# Designing a minibinder against the putative GST-like protein YibF

The binder covers a mixed surface on YibF, a putative GST-like protein from bacteria. Helices supply a nonpolar patch of proline, leucine and isoleucine, and beside it lie a short strand and loops bearing charged side chains.

Target sequence: MKLIGTYLSPYARRVAAALISRGLPFEHEAVNGYREFEIASRYNPVAKVPSLVLDDGEILIDSTAILDYLNELTPSAPLIPAGSRARRTTLKLAAIGYGVYEQAASLSFRGREVAATEAGRWKAQILGGLRALDEAARDGGPLRATPLDAAAITAIVAVEYLARTNPDLETLPAIPALAELVAEYRDAPPFALTRAAA

Starting binder, 83 residues: EDLDETLEAIVLALLAGADSEEEKEVVRQAAKEIMKAYKRAKKKGDDDVAKLLANPKFQKQYAKQALQEYERENDDDDDDDDS

Co-folded model of the target and the binder:
């Protein structure tokens, strides 16, 4: 399998972290979807990253659909639990983490170009998502499952992305449990080997 | 121990293609990162992760990617966009 997308993208990084966390072999081509539009277009008709090229040449697109596919490959250590309530909880928390880094990207790339009220809305969305993830990261909560699942991987990627792209946004007082989870896994292989160069 | 010998062989192969001491240092740093991650996976009993990190194909791809990113940064003047 070949992963297309720079680890500067949280969308690509969450896929790489999931692959490494499950010991799944892959090749990596660091494509920036915004700067390398022509290359990204070869893999995805809307020129976004990530793409996952399967061994038979099939190409999967968007990070959420790719994680669902990787879950099929890892039945003994599910990225997305099979039980109805556990599945819905994991998918919801993964979607919240996705929303956090999506708004962090909007704020980082466009925050100086938009009205202050719109940038303020993005900040409020980030903080709201972080509080929900923090509740889920408390003792015995759904982000504490081991091995880490798709929700926890997405949450950790989102927090590290936010810290890199929006360092002036004060979030740490709102996320004591989530920050502890992120610190615990900082040097774990899925995150240590996918952290973009300084 | 076997990981150390495998990484040494991969580092030597990639260093033969490296053009400068800076590029050689990038390759050495990538090998150290894999070794640290491997030791952590072994300590935690994460056998599938440890097997991935000990795979020579994975190690070579990781080190090659680190070298390519170094070369992109030196050919790209994005450091001038700091404001």
């Amino acid at each position: 399998m070949k992963l297309i997308g720079t680890y500067l993208s949280p969308y690509a990084r969450r896929v790489a972290a999931a692959l490494i966390s499950r010991g799944l072999p892959f090749e990596h081509e660091a494509v920036n979807g915004y700067r390398e539009f022509e290359i990204a277009s070869r893999y995805n008709p809307v020129a976004k990253v990530p793409s996952l090229v399967l061994d038979d040449g099939e190409i999967l697109i968007d990070s959420t659909a790719i994680l669902d596919y990787l879950n099929e490959l890892t039945p003994s250590a599910p990225l997305i639990p099979a039980g109805s309530r556990a599945r819905r909880t994991t998918l919801k928390l993964a979607a919240i983490g996705y929303g956090v880094y999506e708004q962090a990207a909007s704020l980082s790339f466009r925050g100086r170009e938009v009205a202050a009220t719109e940038a303020g809305r993005w900040k409020a969305q980030i903080l709201g998502g972080l509080r929900a993830l923090d509740e889920a990261a408390r003792d015995g909560g759904p982000l504490r499952a081991t091995p880490l699942d798709a929700a926890a991987i997405t949450a950790i990627v989102a927090v590290e992305y936010l810290a890199r792209t929006n360092p002036d946004l004060e979030t740490l007082p709102a996320i004591p449990a989530l920050a502890e989870l992120v610190a615990e896994y900082r040097d774990a292989p899925p995150f240590a080997l996918t952290r973009a160069a300084a | 121990e076997d990981l150390d010998e495998t990484l040494e062989a991969i580092v030597l192969a990639l260093l033969a293609g490296a053009d400068s001491e800076e590029e050689k240092e990038v390759v050495r740093q990538a090998a150290k990162e894999i070794m640290k991650a491997y030791k952590r996976a072994k300590k935690k009993g994460d056998d599938d992760v440890a097997k991935l990190l000990a795979n020579p194909k994975f190690q070579k791809q990781y080190a090659k990617q680190a070298l390519q990113e170094y070369e992109r940064e030196n050919d790209d003047d994005d450091d001038d966009d700091d404001s």

Binder helices 2 and 3 rest against target Pro189 and Leu193, while helix 4 runs along target Phe26 to Ala30 and leads into an acidic tail near target Arg35. All structures and outcomes here are computed, and none has been tested experimentally. Each variant makes one or two swaps in the reference, meaning the best binder design so far.

## 1. Val49Thr

Val49Thr is a far poorer predicted binder than the start. In binder helix 3, Val49 sits against target Ser21 and Pro189; with threonine, the binder cannot be placed reliably. The two side chains are nearly the same size, so the likely problem is a hydroxyl where the surface favors a methyl group.

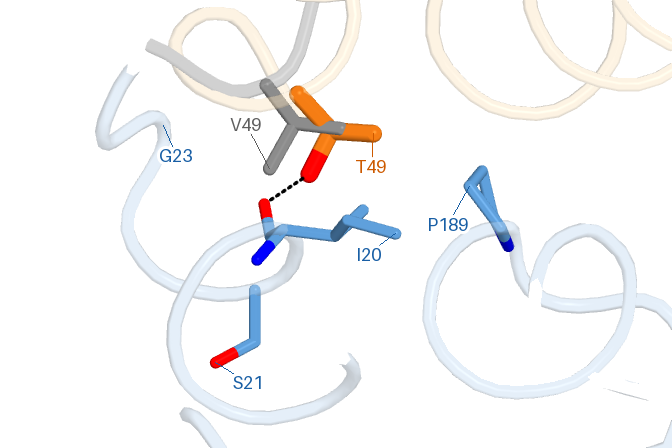
Val49Thr beside target Ile20, Ser21, Gly23 and Pro189, with the old side chain gray, the new one orange and target residues blue. The close-ups each come from a single predicted structure, whose polar contacts are dashed; only those that persist from model to model count as bonds in the text.

## 2. Gln65Trp

With Gln65Trp, predicted binding is greatly reduced. Gln65, in binder helix 4, only grazes target His28, Glu29 and Ala30, yet the variant has no dependable binding position. Light contact need not mean spare room, and a rigid indole may not fit along the strand.

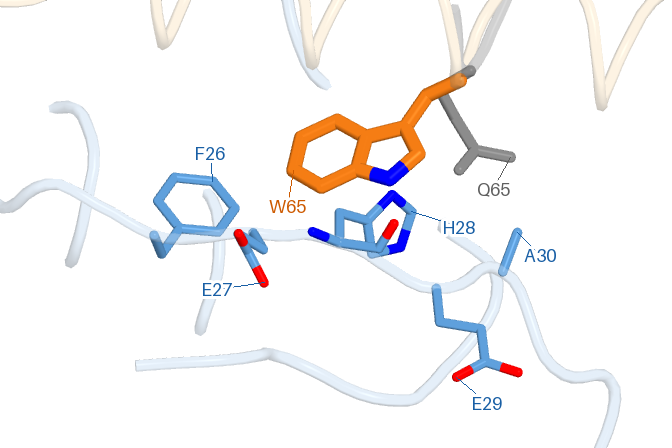
Gln65Trp, overlaid on the reference pose, along target Phe26 to Ala30.

## 3. Val49Gln

Val49Gln is predicted to destabilize the complex severely. The valine's packing against target Ser21 and Pro189 gives way to an arrangement too uncertain to interpret. Glutamine and threonine differ in shape but both add polarity, which suggests a need for a compact nonpolar group here.

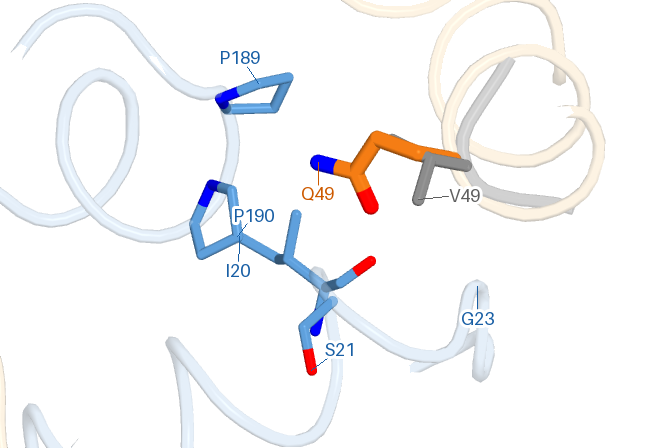
Val49Gln among target Ile20, Ser21, Gly23, Pro189 and Pro190.

## 4. Lys36Arg + Tyr62His

Lys36Arg + Tyr62His leaves predicted binding essentially unchanged. In binder helix 2, Lys36 brushes target Asp187, whereas arginine finds no lasting partner. In helix 4, histidine lies against target Leu193 as tyrosine does, so another flat ring seems acceptable. The binder shifts, bringing its Phe58 onto target Ile20, but the start remains the reference.

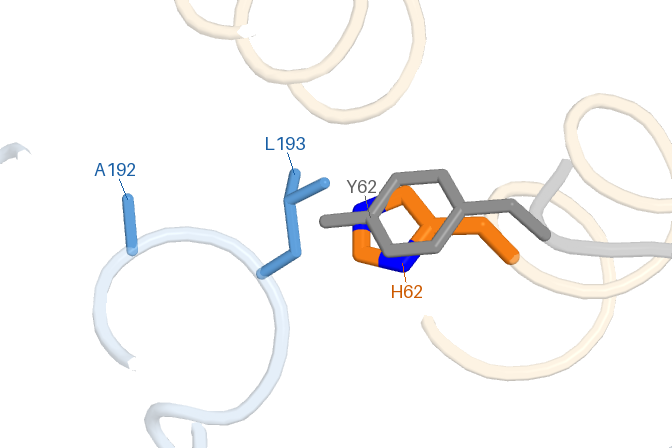
Tyr62His next to target Ala192 and Leu193.

## 5. Phe58Asn + Tyr62Phe

Phe58Asn + Tyr62Phe is predicted to bind much more weakly. In the reference, binder Phe58 contacts target Phe26 and Leu193, and binder Tyr62 also meets that leucine. The variant yields no trustworthy complex. Replacing a greasy ring with a small amide is a plausible cause, though the lost tyrosine hydroxyl could also matter.

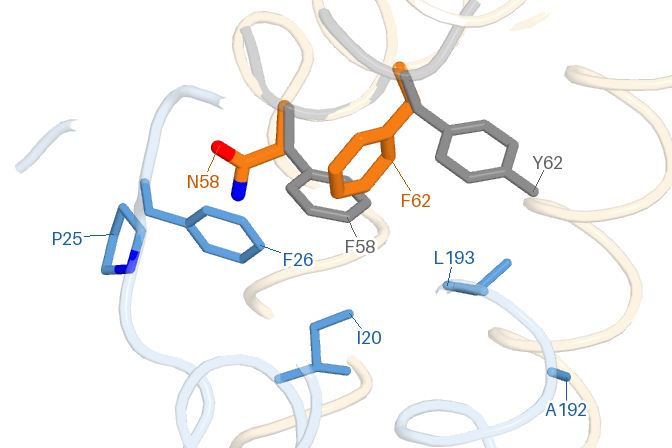
Phe58Asn + Tyr62Phe, overlaid on the reference pose, near target Ile20, Phe26 and Leu193.

## 6. Arg40Tyr

Arg40Tyr is a better predicted binder and becomes the reference. Arg40, in binder helix 2, hydrogen-bonds to the backbone of target Glu184 and leans on target Asp187 and Ala188. Tyrosine gives up the hydrogen bond but extends the packing to target Pro189. Aromatic rings often pair well with proline, and that probably outweighs the polar contact.

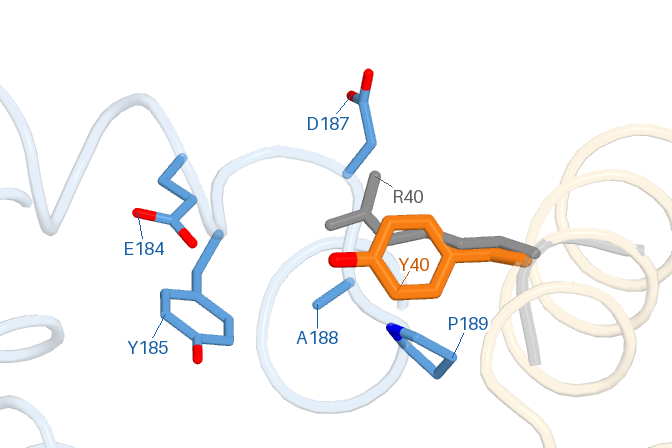
Arg40Tyr with target Glu184, Tyr185, Asp187, Ala188 and Pro189.

## 7. Asp48Ser + Gln61Glu

Predicted binding holds steady with Asp48Ser + Gln61Glu. Binder position 48, in helix 3, skims target Arg22 and Gly23 either way. In helix 4, Glu61 still meets target Glu27, now with like charges close together, and loses the glutamine's packing and backbone hydrogen bond at target His28.

A salt bridge from binder Lys36 to target Asp187, present in the new reference, also breaks, while one forms from binder Asp76 to target Arg35. That gain may partly offset the losses.

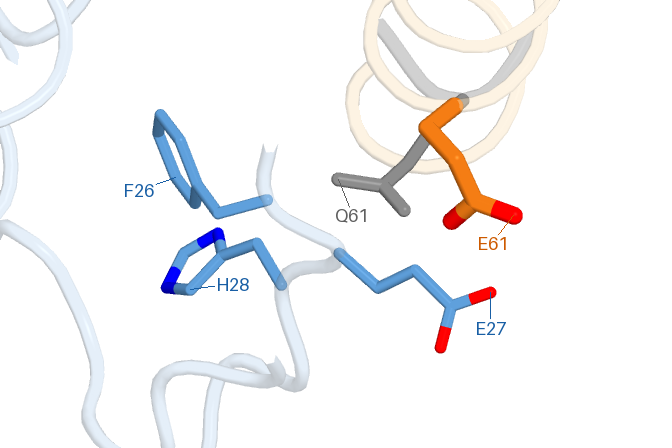
Gln61Glu beside target Phe26, Glu27 and His28.

## 8. Gln68Lys

Gln68Lys makes no appreciable difference to predicted binding. Gln68, in binder helix 4, has no consistent partner, while lysine forms a salt bridge with target Glu29. Surface ion pairs compete with water, which may be why this one earns so little.

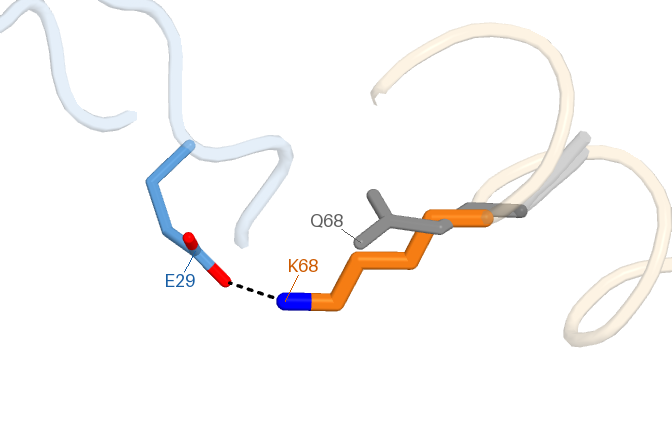
Gln68Lys and target Glu29.

## 9. Asp48Lys + Asp77Asn

Asp48Lys + Asp77Asn is predicted to bind about as well as the reference. Binder Lys48 keeps the faint contact with target Arg22 and Gly23 and just reaches target Ser76. In the binder's tail, Asn77 drops a marginal contact with target Arg35. Neither original negative charge appears essential.

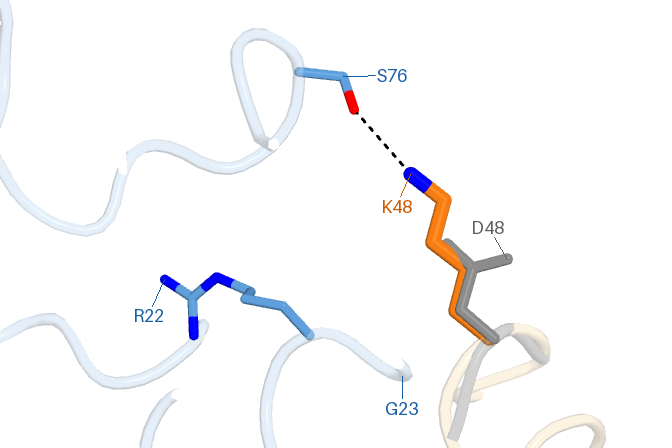
Asp48Lys near target Arg22, Gly23 and Ser76.

## 10. Ser83Val

After Ser83Val, predicted binding is much the same. The binder's last residue goes from having no regular partner to brushing target Tyr11 and Lys48. A chain end is probably too mobile to profit from so light a touch.

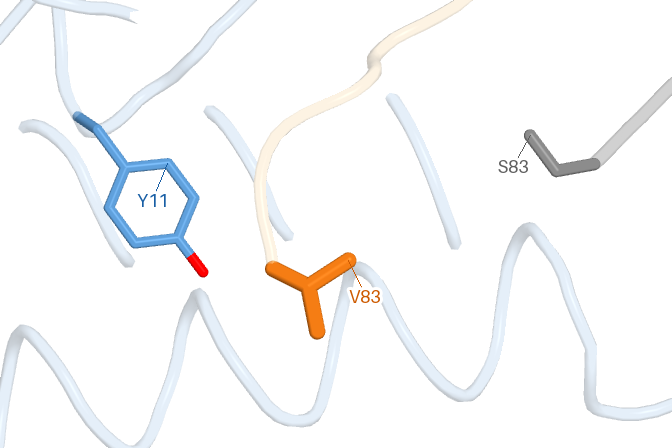
Ser83Val near target Tyr11, with the old binder overlaid on the new pose.

## 11. Ala37Leu

Ala37Leu reduces predicted binding. Ala37, in binder helix 2, nestles against target Pro189 and Leu193. Leucine also reaches target Ala192, but the binder moves: its Lys36 salt bridge and Tyr40 packing with target Asp187 disappear, and its Leu53 leaves target Leu193. The extra bulk seems to wedge neighboring contacts apart.

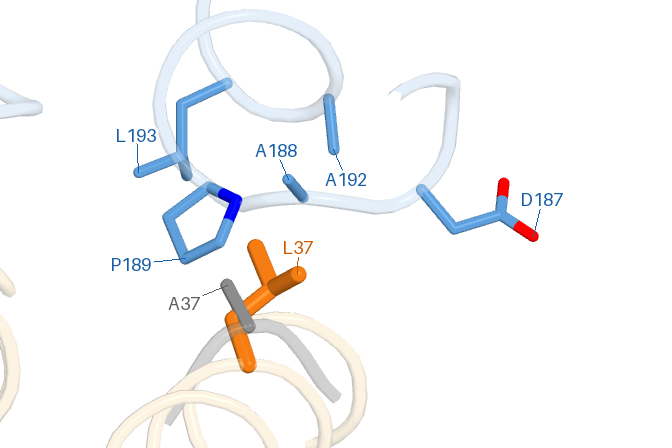
Ala37Leu among target Asp187, Pro189, Ala192 and Leu193.

## 12. Asp79Lys

Asp79Lys is neutral for predicted binding. This tail aspartate has no stable contact, whereas lysine grazes target Arg35, and binder Asp82 settles against target Phe109. Again, rearranging the tail appears to count for little.

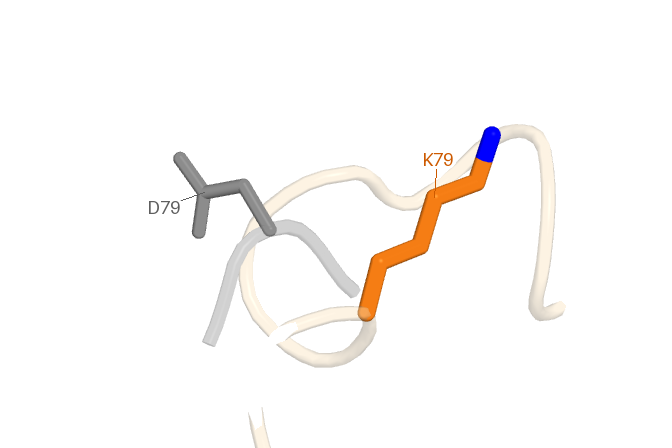
Asp79Lys, with no target residue near enough to draw.

## 13. Asp48Gln

Asp48Gln neither improves nor reduces predicted binding noticeably. Like aspartate, glutamine only skirts target Arg22 and Gly23. Negative, positive and neutral side chains are all tolerated here, as expected at the rim of an interface. The Arg40Tyr design remains the reference.

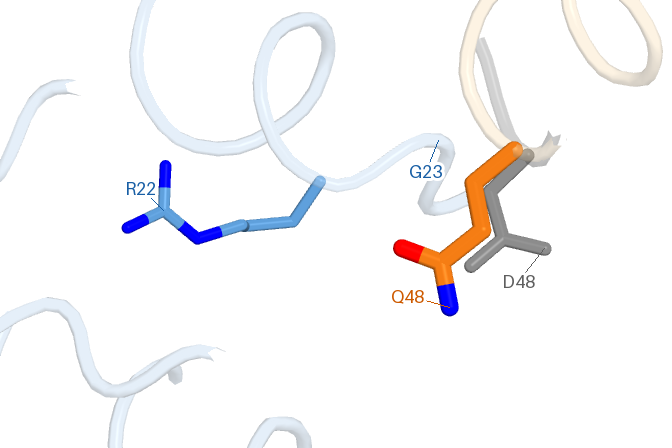
Asp48Gln beside target Arg22 and Gly23.

## 14. Ala37Met

Ala37Met is a much poorer predicted binder. Methionine keeps the alanine's contacts with target Pro189 and Leu193 and adds target Asp187 and Ala192. As with leucine, however, binder Lys36 loses its salt bridge and binder Leu53 parts from target Leu193. Even a flexible side chain apparently crowds this spot, touching more of the target at its neighbors' expense.

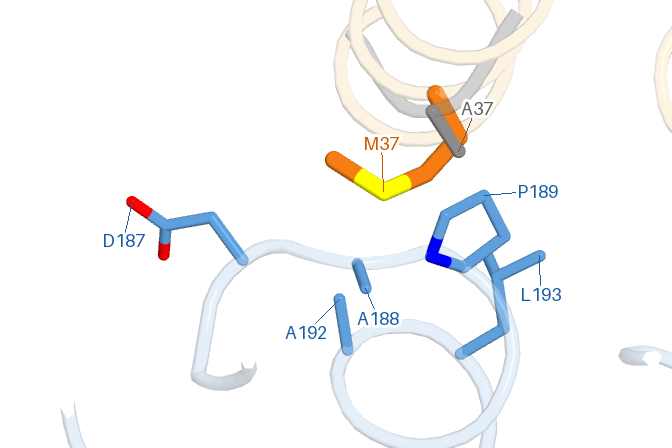
Ala37Met against target Asp187, Pro189, Ala192 and Leu193.

## 15. Val49Ala + Gln61Leu

Val49Ala + Gln61Leu sharply reduces predicted binding. Alanine retains target Pro189 but not Ser21, and leucine retains target Glu27 but loses the packing and backbone hydrogen bond at His28. The binder shifts, setting its Asp48 on target Arg22 and its Glu69 on target Ala30, while its Lys36 salt bridge breaks and its Phe58 leaves target Leu193. Either swap, or both, could be responsible.

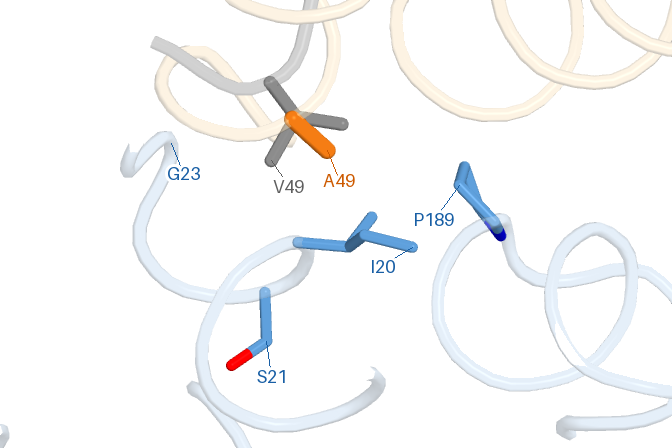
Val49Ala with target Ile20, Ser21, Gly23 and Pro189.

## 16. Tyr40Asn + Leu52Met

Tyr40Asn + Leu52Met is predicted to destabilize the complex greatly. Asparagine keeps target Pro189 but loses Asp187 and Ala188. In binder helix 3, methionine keeps target Ile20 and Gly23 but loses Pro25. The binder moves, pulling its Leu53 off target Leu193 and its Phe58 off target Phe26. Thinner packing is the likely cause, although the swaps cannot be judged separately.

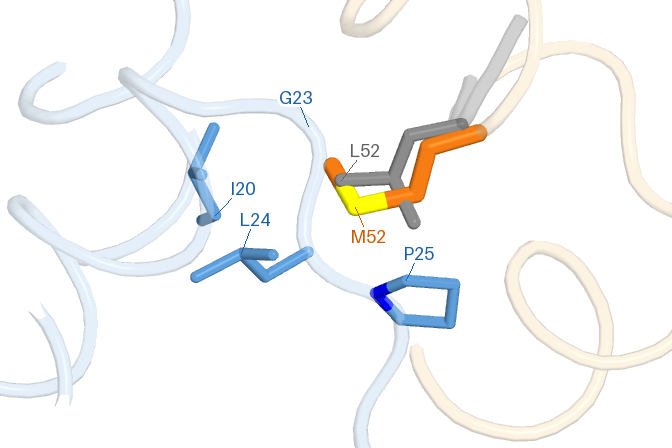
Leu52Met near target Ile20, Gly23, Leu24 and Pro25.

## 17. Glu33Arg + Gln61Asn

Glu33Arg + Gln61Asn is predicted to bind more tightly, and both swaps join Arg40Tyr in the reference. In binder helix 2, Glu33 grazes target Leu193, and arginine adds only a light touch on target Ala192. Binder Asn61 stops packing against target His28 but preserves the hydrogen bond to its backbone and the contact with target Glu27.

The binder also resettles. Its Tyr62 now hydrogen-bonds to the backbone of target Leu193, and its Gln65 meets target Glu29 and bonds to the backbone of target Ala30. In exchange, binder Leu52 leaves target Pro25 and binder Phe58 leaves target Leu193. The shorter amide may let helix 4 sit closer to the strand, but neither swap is tested alone.

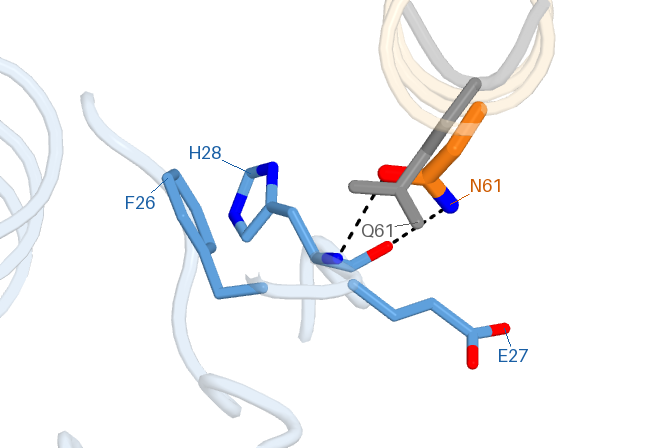
Gln61Asn alongside target Phe26, Glu27 and His28.

## 18. Ile34Ala + Ala37Phe

With Ile34Ala + Ala37Phe, predicted binding falls steeply. In the reference, binder Ile34 brushes target Leu193 and binder Ala37 fits against target Pro189 and Leu193; the variant has no reliable placement. Crowding by phenylalanine would match the other swaps at position 37, though trimming the isoleucine could also disturb helix 2.

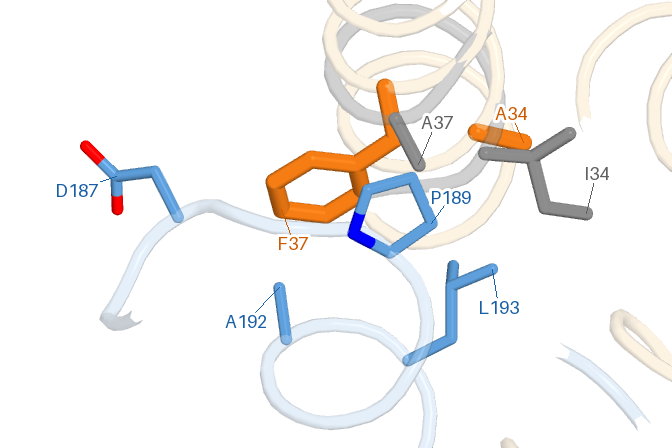
Ile34Ala + Ala37Phe near target Asp187, Pro189, Ala192 and Leu193.

## The final design and what the target favors

The best design is variant 17, carrying Glu33Arg + Arg40Tyr + Gln61Asn. It is a far better predicted binder than the start, and its interface is modelled with confidence.

Final sequence: EDLDETLEAIVLALLAGADSEEEKEVVRQAAKRIMKAYKYAKKKGDDDVAKLLANPKFQKNYAKQALQEYERENDDDDDDDDS

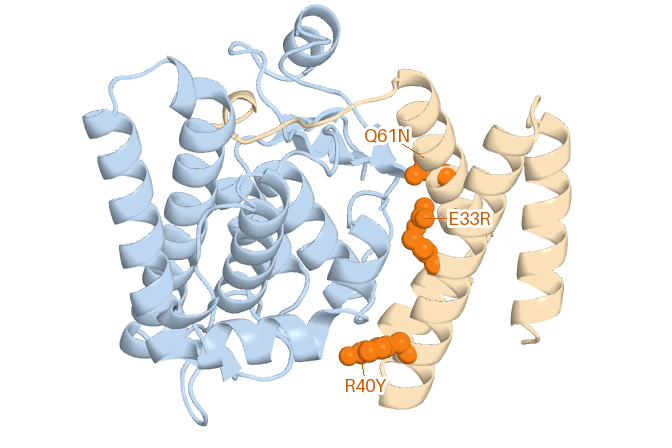
The final complex, with the target pale blue, the binder pale orange and side chains that differ from the start as orange spheres.

The predictions favor a close nonpolar fit around target Pro189 and Leu193. On the binder, that means a very small residue at 37, an aromatic ring at 40 and a compact hydrophobe such as valine at 49, supported by Leu53 and a ring at 62. Binder Leu52 and Phe58 extend the packing to target Ile20 and Phe26, while binder Lys36 pairs with target Asp187 at the edge.

Along the target's strand, the predictions favor polar side chains that reach the backbone. Binder Asn61, Gln65 and Arg72 provide hydrogen bonds to target His28 or Ala30. Nearby, binder Glu69 bonds to target Thr6, and binder Arg72 also pairs with target Glu36.

The changes to avoid in the binder are added bulk at 37, polarity at 49 and tryptophan at 65. Paired swaps also caution against trading the rings at 40 and 58 for small amides. Swaps at 48, at 68 or in the tail bring little predicted benefit, even when they add a contact.